The target is dUTP diphosphatase.

Target sequence: MQREVPMKLSPGAIAPERAHPSDAGADLRALEDHVIDPGFLKLIDTGVALKIPVGCVGLVYARSSMGKIRVTLANGTGVIDSDYRGNIKVMLVNEGNDPFVITKAETKIAQLVIVPIILANFMTLDSKWDDTVRGTGGFGSTGQ

Starting nanobody, numbered sequentially along the chain: EVQLVESGGGLVQAGGSLRLSCVASGITISSHQMAWYRQPPGNERDWVATIKSGITVYADSVKGRFTVSRDNAKNTLYLQMNSLEPEDTATYYCWDQDAFIWGQGTLVTVSS

Modelled complex:
């Protein structure tokens, strides 16, 4: 299922792009050149701002090709709220053995997935807690 | 079928110069992040220099003495080593980060 997401690009930015039509993640590229030395981290601007629909979240994930050289997201997964209008930024850490070089408009530094979410209202339950198969070490699903 | 082959190593006197080459076959390296590493006798492999596009980065121990460069028409990476010191004695390796492959190495011996 495809859905329109309005986008603003800084000058020189590259729009998020899937390598293959069925890929879950759209590649994010860097706006500027960077060098990240071993043991250091940098906050990298993509130059991409999105109007993510209410009821959805943008999730910023690491790319497997960077994991091979021990370059990862310092914060695990980035969370981009639906009311955020700033540029998407990616916090990379280099745990490898040599510098990681980022070239503007070229290096893919993360991938973006837009996901529907429940905007939960958490409430205290006044009644007895319901029994479930999972609650006592079942198979982890309620299937039949 | 994909290979990196280093050459140009040898014996050189302290203060001398040497140019190493790394010829790639089976892949095009023009857009890749390429690096030189070195392994001194009995020691671990240490990073020396990195090149990607027009960006070069050097280890502190070689700054000002070594220059990494690339000839895209020849699909070849170079390391120009000047003002060599006995501490530069090592087997030098070419590393292609994008393809995740090493060369076989070329030995450089710097005599005092």
């Amino acid at each position: 299922m495809q859905r329109e997401v309005p986008m603003k690009l800084s000058p020189g930015a590259i729009a998020p792009e899937r390598a293959h039509p069925s890929d879950a993640g759209a590649d994010l590229r860097a706006l500027e050149d960077h060098v990240i030395d071993p043991g250091f981290l940098k906050l990298i601007d993509t130059g991409v701002a999105l109007k993510i629909p209410v009821g959805c979240v943008g999730l910023v994930y690491a790319r497997s090709s960077m994991g091979k050289i021990r370059v990862t997201l310092a914060n695990g997964t980035g969370v981009i709220d639906s009311d955020y209008r700033g540029n998407i930024k990616v916090m990379l850490v280099n745990e490898g053995n040599d510098p990681f070089v980022i070239t503007k408009a070229e290096t893919k530094i993360a991938q973006l997935v837009i996901v529907p979410i429940i905007l939960a209202n958490f409430m205290t339950l006044d009644s007895k807690w319901d029994d479930t198969v999972r609650g006592t070490g079942g198979f982890g699903s309620t299937g039949q | 079928e994909v290979q990196l082959v280093e050459s140009g190593g040898g014996l050189v006197q302290a203060g001398g110069s040497l140019r190493l080459s790394c010829v790639a076959s089976g892949i095009t390296i023009s857009s890749h992040q390429m690096a030189w590493y070195r392994q001194p006798p009995g020691n671990e492999r240490d990073w020396v220099a990195t090149i990607k596009s027009g960006i070069t980065v050097y280890a502190d121990s070689v700054k000002g003495r070594f220059t990494v460069s690339r000839d895209n028409a020849k699909n070849t990476l170079y390391l120009q080593m000047n003002s060599l010191e006995p501490e530069d004695t090592a087997t030098y390796y070419c590393w292609d980060q994008d393809a995740f492959i090493w060369g076989q190495g070329t030995l450089v011996t710097v005599s005092s």

Every structure and outcome here comes from computational prediction, and none is measured.

## Mutant 1: CDR1 and CDR3

Q: What do S31D, Q33E and Q97M do to the starting design, our first reference?

A: The mutant ranks far worse, with no reliably predicted binding position. In the reference, binder Q33 hydrogen-bonds to the backbone of target P99 and V101, Q97 rests against target I69, and S31 has no lasting contact. Glutamate lacks glutamine's hydrogen-bond donor, which may matter at 33, but no swap is tested alone.

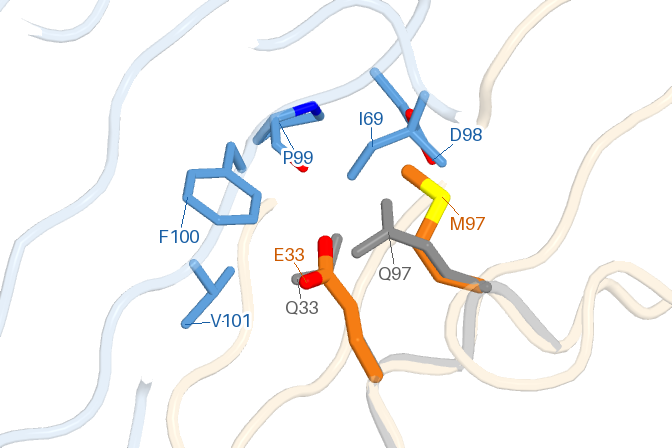
Q33E and Q97M laid onto the reference pose near target I69, P99 and V101, with old side chains gray, new ones orange and target residues blue. The close-ups each come from a single predicted structure, whose polar contacts are dashed; only those that persist from model to model count as bonds in the text.

## Mutant 2: position 50

Q: How does T50I, in CDR2, fare?

A: It is predicted to bind better. Binder T50 only grazes target D98, P99 and V101, whereas isoleucine settles against D98 and P99. The larger, nonpolar side chain probably fills spare room beside the proline ring. This mutant becomes the reference.

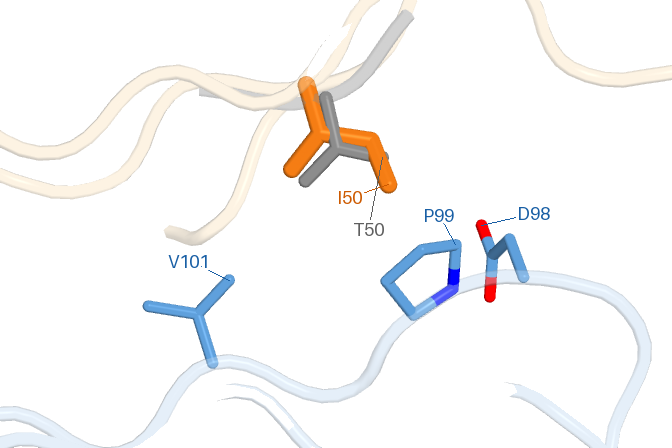
T50I beside target D98, P99 and V101.

## Mutant 3: position 98

Q: What happens with D98E in the binder's CDR3?

A: The ranking hardly moves. Neither aspartate nor the longer glutamate keeps a contact with the target here, so the reference stays.

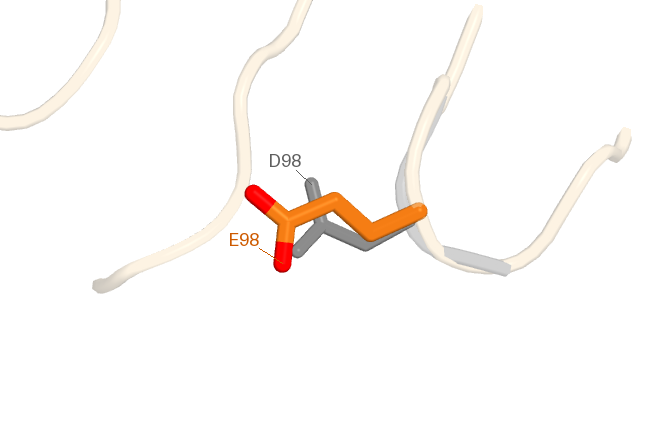
Binder D98E, with no target residue near enough to draw.

## Mutant 4: position 52

Q: What is the effect of K52H in CDR2?

A: Predicted binding is far worse. Binder K52 lies along target V101 and T103, hydrogen-bonding to the V101 backbone and to T107. Histidine, probably limited by its shorter reach, touches and hydrogen-bonds to T103 alone. Binder I55 gains contact with T103, but Q33 loses its bond to the target's P99 backbone and I50 leaves target D98. The swap is dropped.

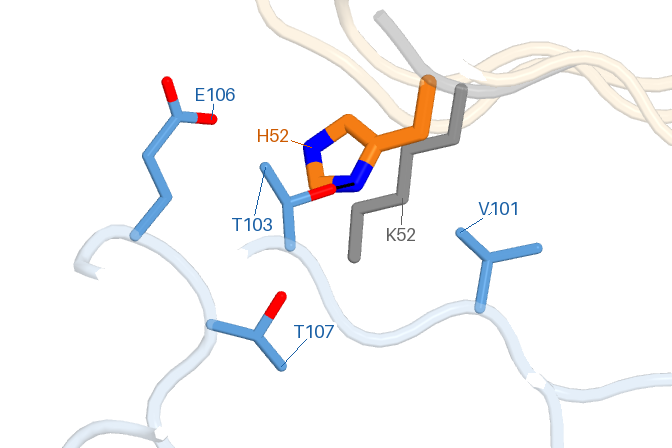
K52H with target V101, T103 and T107.

## Mutant 5: CDR2 and CDR3

Q: And K52H together with S53F and F100Y?

A: This combination ranks better and becomes the reference. Binder H52 hydrogen-bonds to target T103 and now also meets V101. Where S53 merely brushed target T103 and E106, F53 lays a broad ring against them. In CDR3, Y100 keeps the old phenylalanine's contact with target K68 but not I69. Binder Q33, I50 and I55 change as in mutant 4.

Since K52H alone ranks far worse, one or both of its companions must compensate. The new contacts of F53 make it a plausible candidate, though it is not isolated.

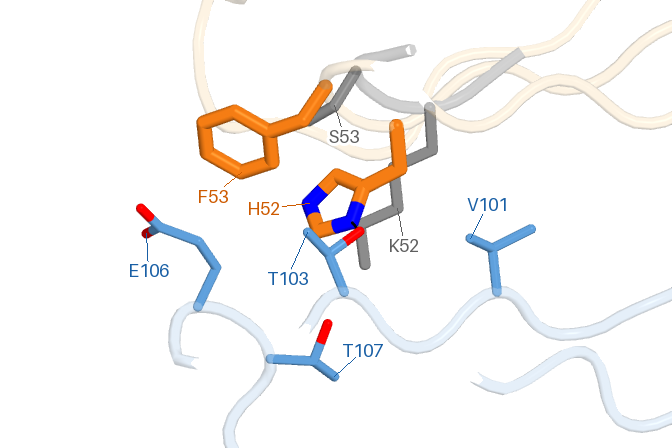
K52H and S53F with target V101, T103, E106 and T107.

## Mutant 6: position 54

Q: Does G54E, in CDR2, make a difference?

A: It ranks about level with the reference. Neither residue holds on to the target, so the added charge presumably sits in solvent. G54 stays.

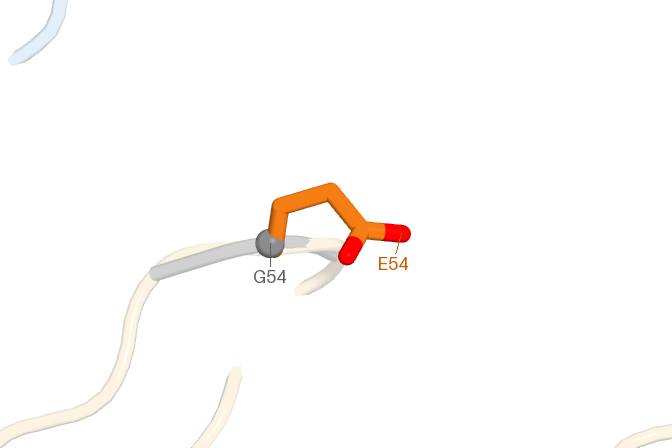
G54E, with no target residue within drawing range.

## Mutant 7: position 52

Q: Where does H52Q land?

A: It ranks far worse and is discarded. Binder Q52 preserves the hydrogen bond to target T103 but loses contact with V101. Histidine in mutant 4 also missed V101, while both favored arrangements reach it, suggesting that a bond to T103 is not enough.

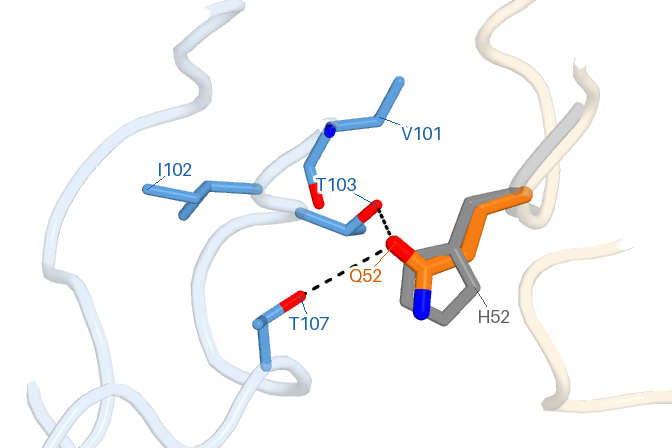
H52Q near target V101, T103 and T107.

## Mutant 8: positions 97 and 98

Q: What comes of pairing Q97R with D98E in CDR3?

A: The pair is predicted to bind better. Binder Q97 touched target I69 and F100. Arginine keeps I69, forms a salt bridge with target D98 and hydrogen-bonds to the P99 backbone. Binder E98 gains a salt bridge with target R63, where aspartate had no partner. Elsewhere, binder Q33, I50 and W95 pick up target F100, D98 and I69, respectively.

Each new charge thus meets its opposite. D98E alone changed little in an earlier design, so R97 may help position it. Both swaps enter the reference.

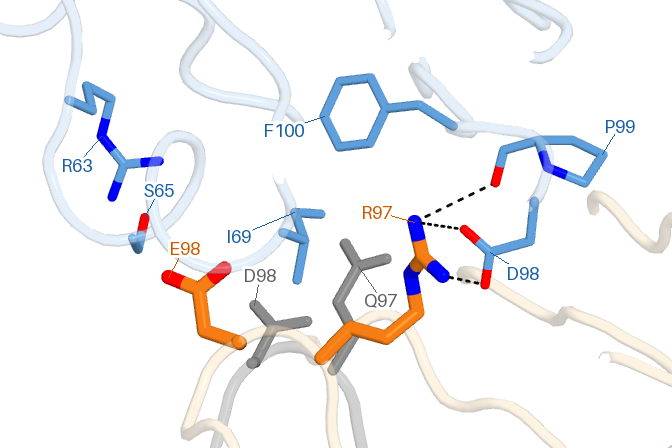
Binder Q97R and D98E with target R63, I69, D98 and P99.

## Mutant 9: positions 50 and 55

Q: How do I50N and I55W fare in CDR2?

A: They rank far worse, and the prediction cannot place the nanobody with confidence. In the reference, binder I50 covers target D98 and P99, and I55 lies against target D33, V101 and T103. Asparagine may be too polar or tryptophan too bulky, and the pair cannot tell us which. Neither is kept.

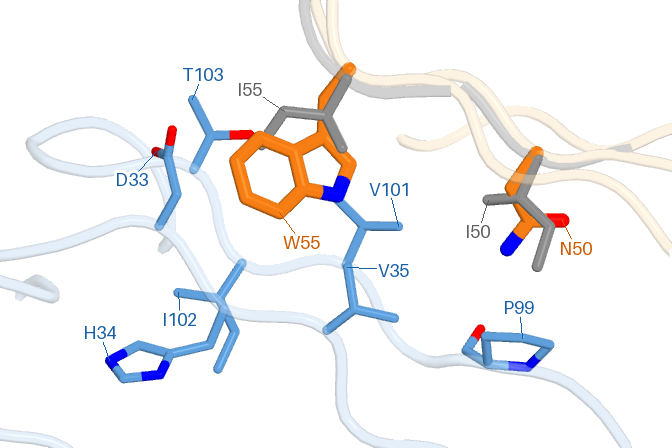
I55W and I50N laid onto the reference pose near target D33, P99, V101 and T103.

## Mutant 10: positions 50 and 52

Q: What about I50T with H52D?

A: Predicted binding is much worse, with no dependable pose, so the reference stands. I50T undoes the earlier gain beside target D98 and P99. H52D replaces the ring that met target V101 and T103 with a short acid, which may be a poor match for valine.

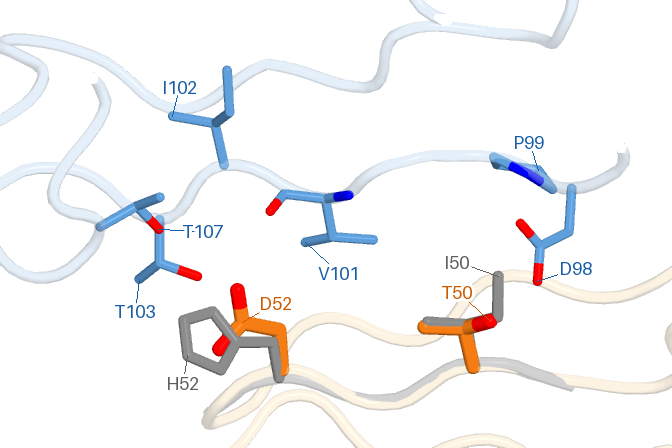
H52D and I50T laid onto the reference pose near target D98, P99, V101 and T103.

## Mutant 11: positions 50, 53 and 100

Q: What follows from I50L, F53I and Y100R?

A: The trio ranks far worse and is set aside. Binder L50 and I53 keep their predecessors' partners, while R100 retains target K68 but loses I69, which Y100 reaches in this reference. Binder R97 gains target F100, but W95 loses I69 and E98 loses its bridge to target R63. Arginine beside the positive K68 could unsettle CDR3, though altered shapes at 50 and 53 may also contribute.

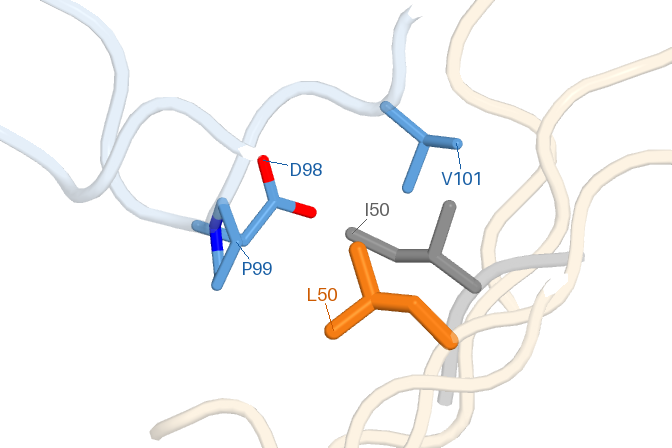
I50L beside target D98, P99 and V101.

## Mutant 12: positions 53 and 57

Q: How does CDR2 respond to F53W and V57R?

A: The mutant is predicted to bind worse, and the contacts do not explain why. Binder W53 still meets target T103 and E106, and R57 still meets target V35 and P99. That nonpolar patch may suit valine better than a charged residue. Neither swap carries forward.

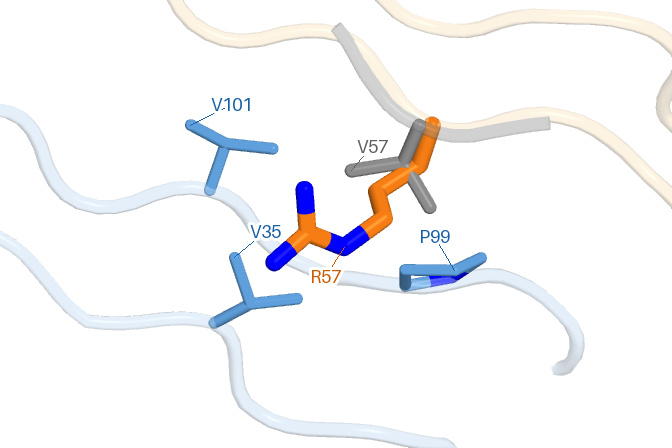
V57R near target V35, P99 and V101.

## Mutant 13: positions 33, 95 and 100

Q: What do Q33F, W95A and Y100E bring?

A: The design ranks far worse and is dropped. Binder F33 still touches target F100 and V101 but cannot make glutamine's bond to the V101 backbone. A95 loses target I69, and E100 only skims target K68 despite the opposite charge.

Binder R97 also leaves I69, the E98 bridge to target R63 breaks, and binder D46 sits near the like-charged target D98, which I50 gives up and R97 now leans on. Removing the CDR3 rings plausibly hurts, but the blame cannot be divided.

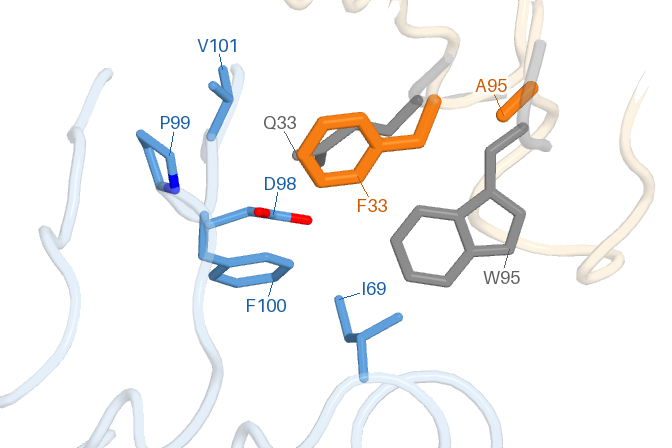
Q33F and W95A with target I69, F100 and V101.

## Mutant 14: position 97

Q: What does R97L do on its own?

A: It ranks worse, so R97 stays. Leucine touches target I69 and F100 but cannot form the salt bridge to target D98 or the bond to the P99 backbone. Binder Q33, I50 and W95 lose the contacts gained in mutant 8, and binder D46 lies close to target D98. Nonpolar contact apparently cannot replace arginine's polar links.

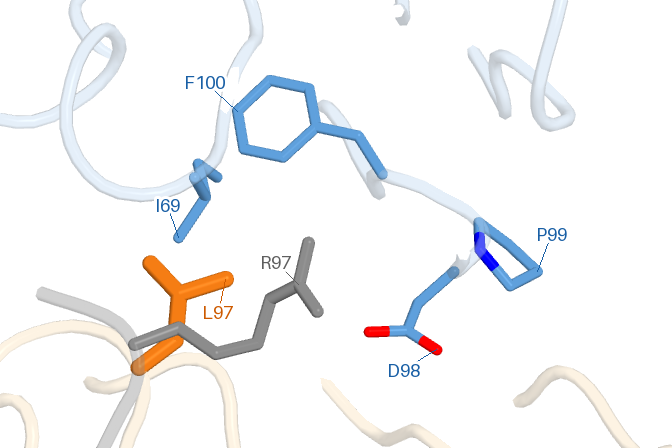
R97L with target I69, D98, P99 and F100.

## Mutant 15: positions 97 and 100

Q: How do R97D and Y100I compare with the reference?

A: They are predicted to bind far worse and are not kept. Binder D97 retains target I69 but loses both of arginine's polar links, and I100 touches target K68 without I69. Binder Q33, I50 and W95 shed the same contacts as in mutant 14. An acid near target D98 is probably unwelcome, though losing the tyrosine ring may add to the drop.

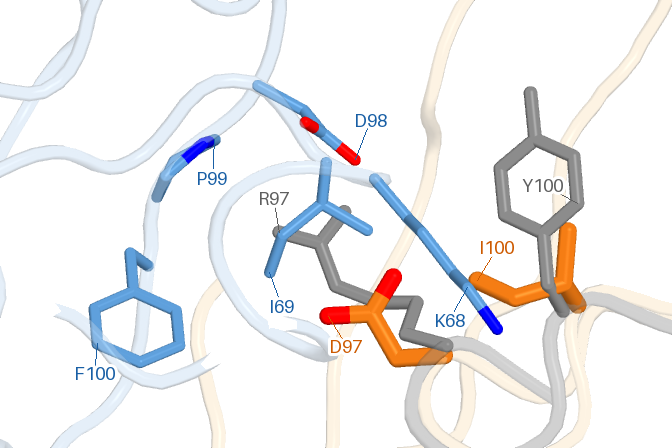
R97D and Y100I with target K68, I69, D98 and P99.

## What this target wants

The best design is mutant 8, carrying T50I, K52H, S53F, Q97R, D98E and F100Y. It ranks far better than the start, with a confidently predicted interface.

Final sequence: EVQLVESGGGLVQAGGSLRLSCVASGITISSHQMAWYRQPPGNERDWVAIIHFGITVYADSVKGRFTVSRDNAKNTLYLQMNSLEPEDTATYYCWDREAYIWGQGTLVTVSS

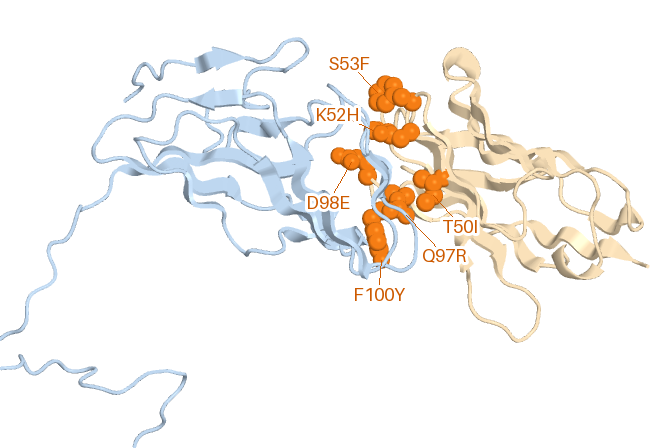
The final complex, with the target pale blue, the binder pale orange and changed side chains as orange spheres.

The predictions favor a binder that covers the target's loop and strand from D98 to T103. Binder Y37 and W47 hold target D98 and P99, with Y37 hydrogen-bonding to the acid, while compact nonpolar I50, I55 and V57 cover P99, V101 and V35. Binder Q33 bonds to the strand's backbone. Position 52 does best when it combines a hydrogen bond with contact to target V101, which histidine achieves in designs that also carry F53 and Y100.

In CDR3, the predictions favor complementary charges, binder R97 for target D98 and binder E98 for target R63, with aromatic W95 and Y100 against the helix bearing target K68 and I69.

They disfavor glutamine at binder position 52, leucine at 97 and threonine at 50. Acids at 33, 52 or 97, larger residues at 55 or 57, and loss of the CDR3 rings also look best avoided, though that evidence comes only from combined swaps.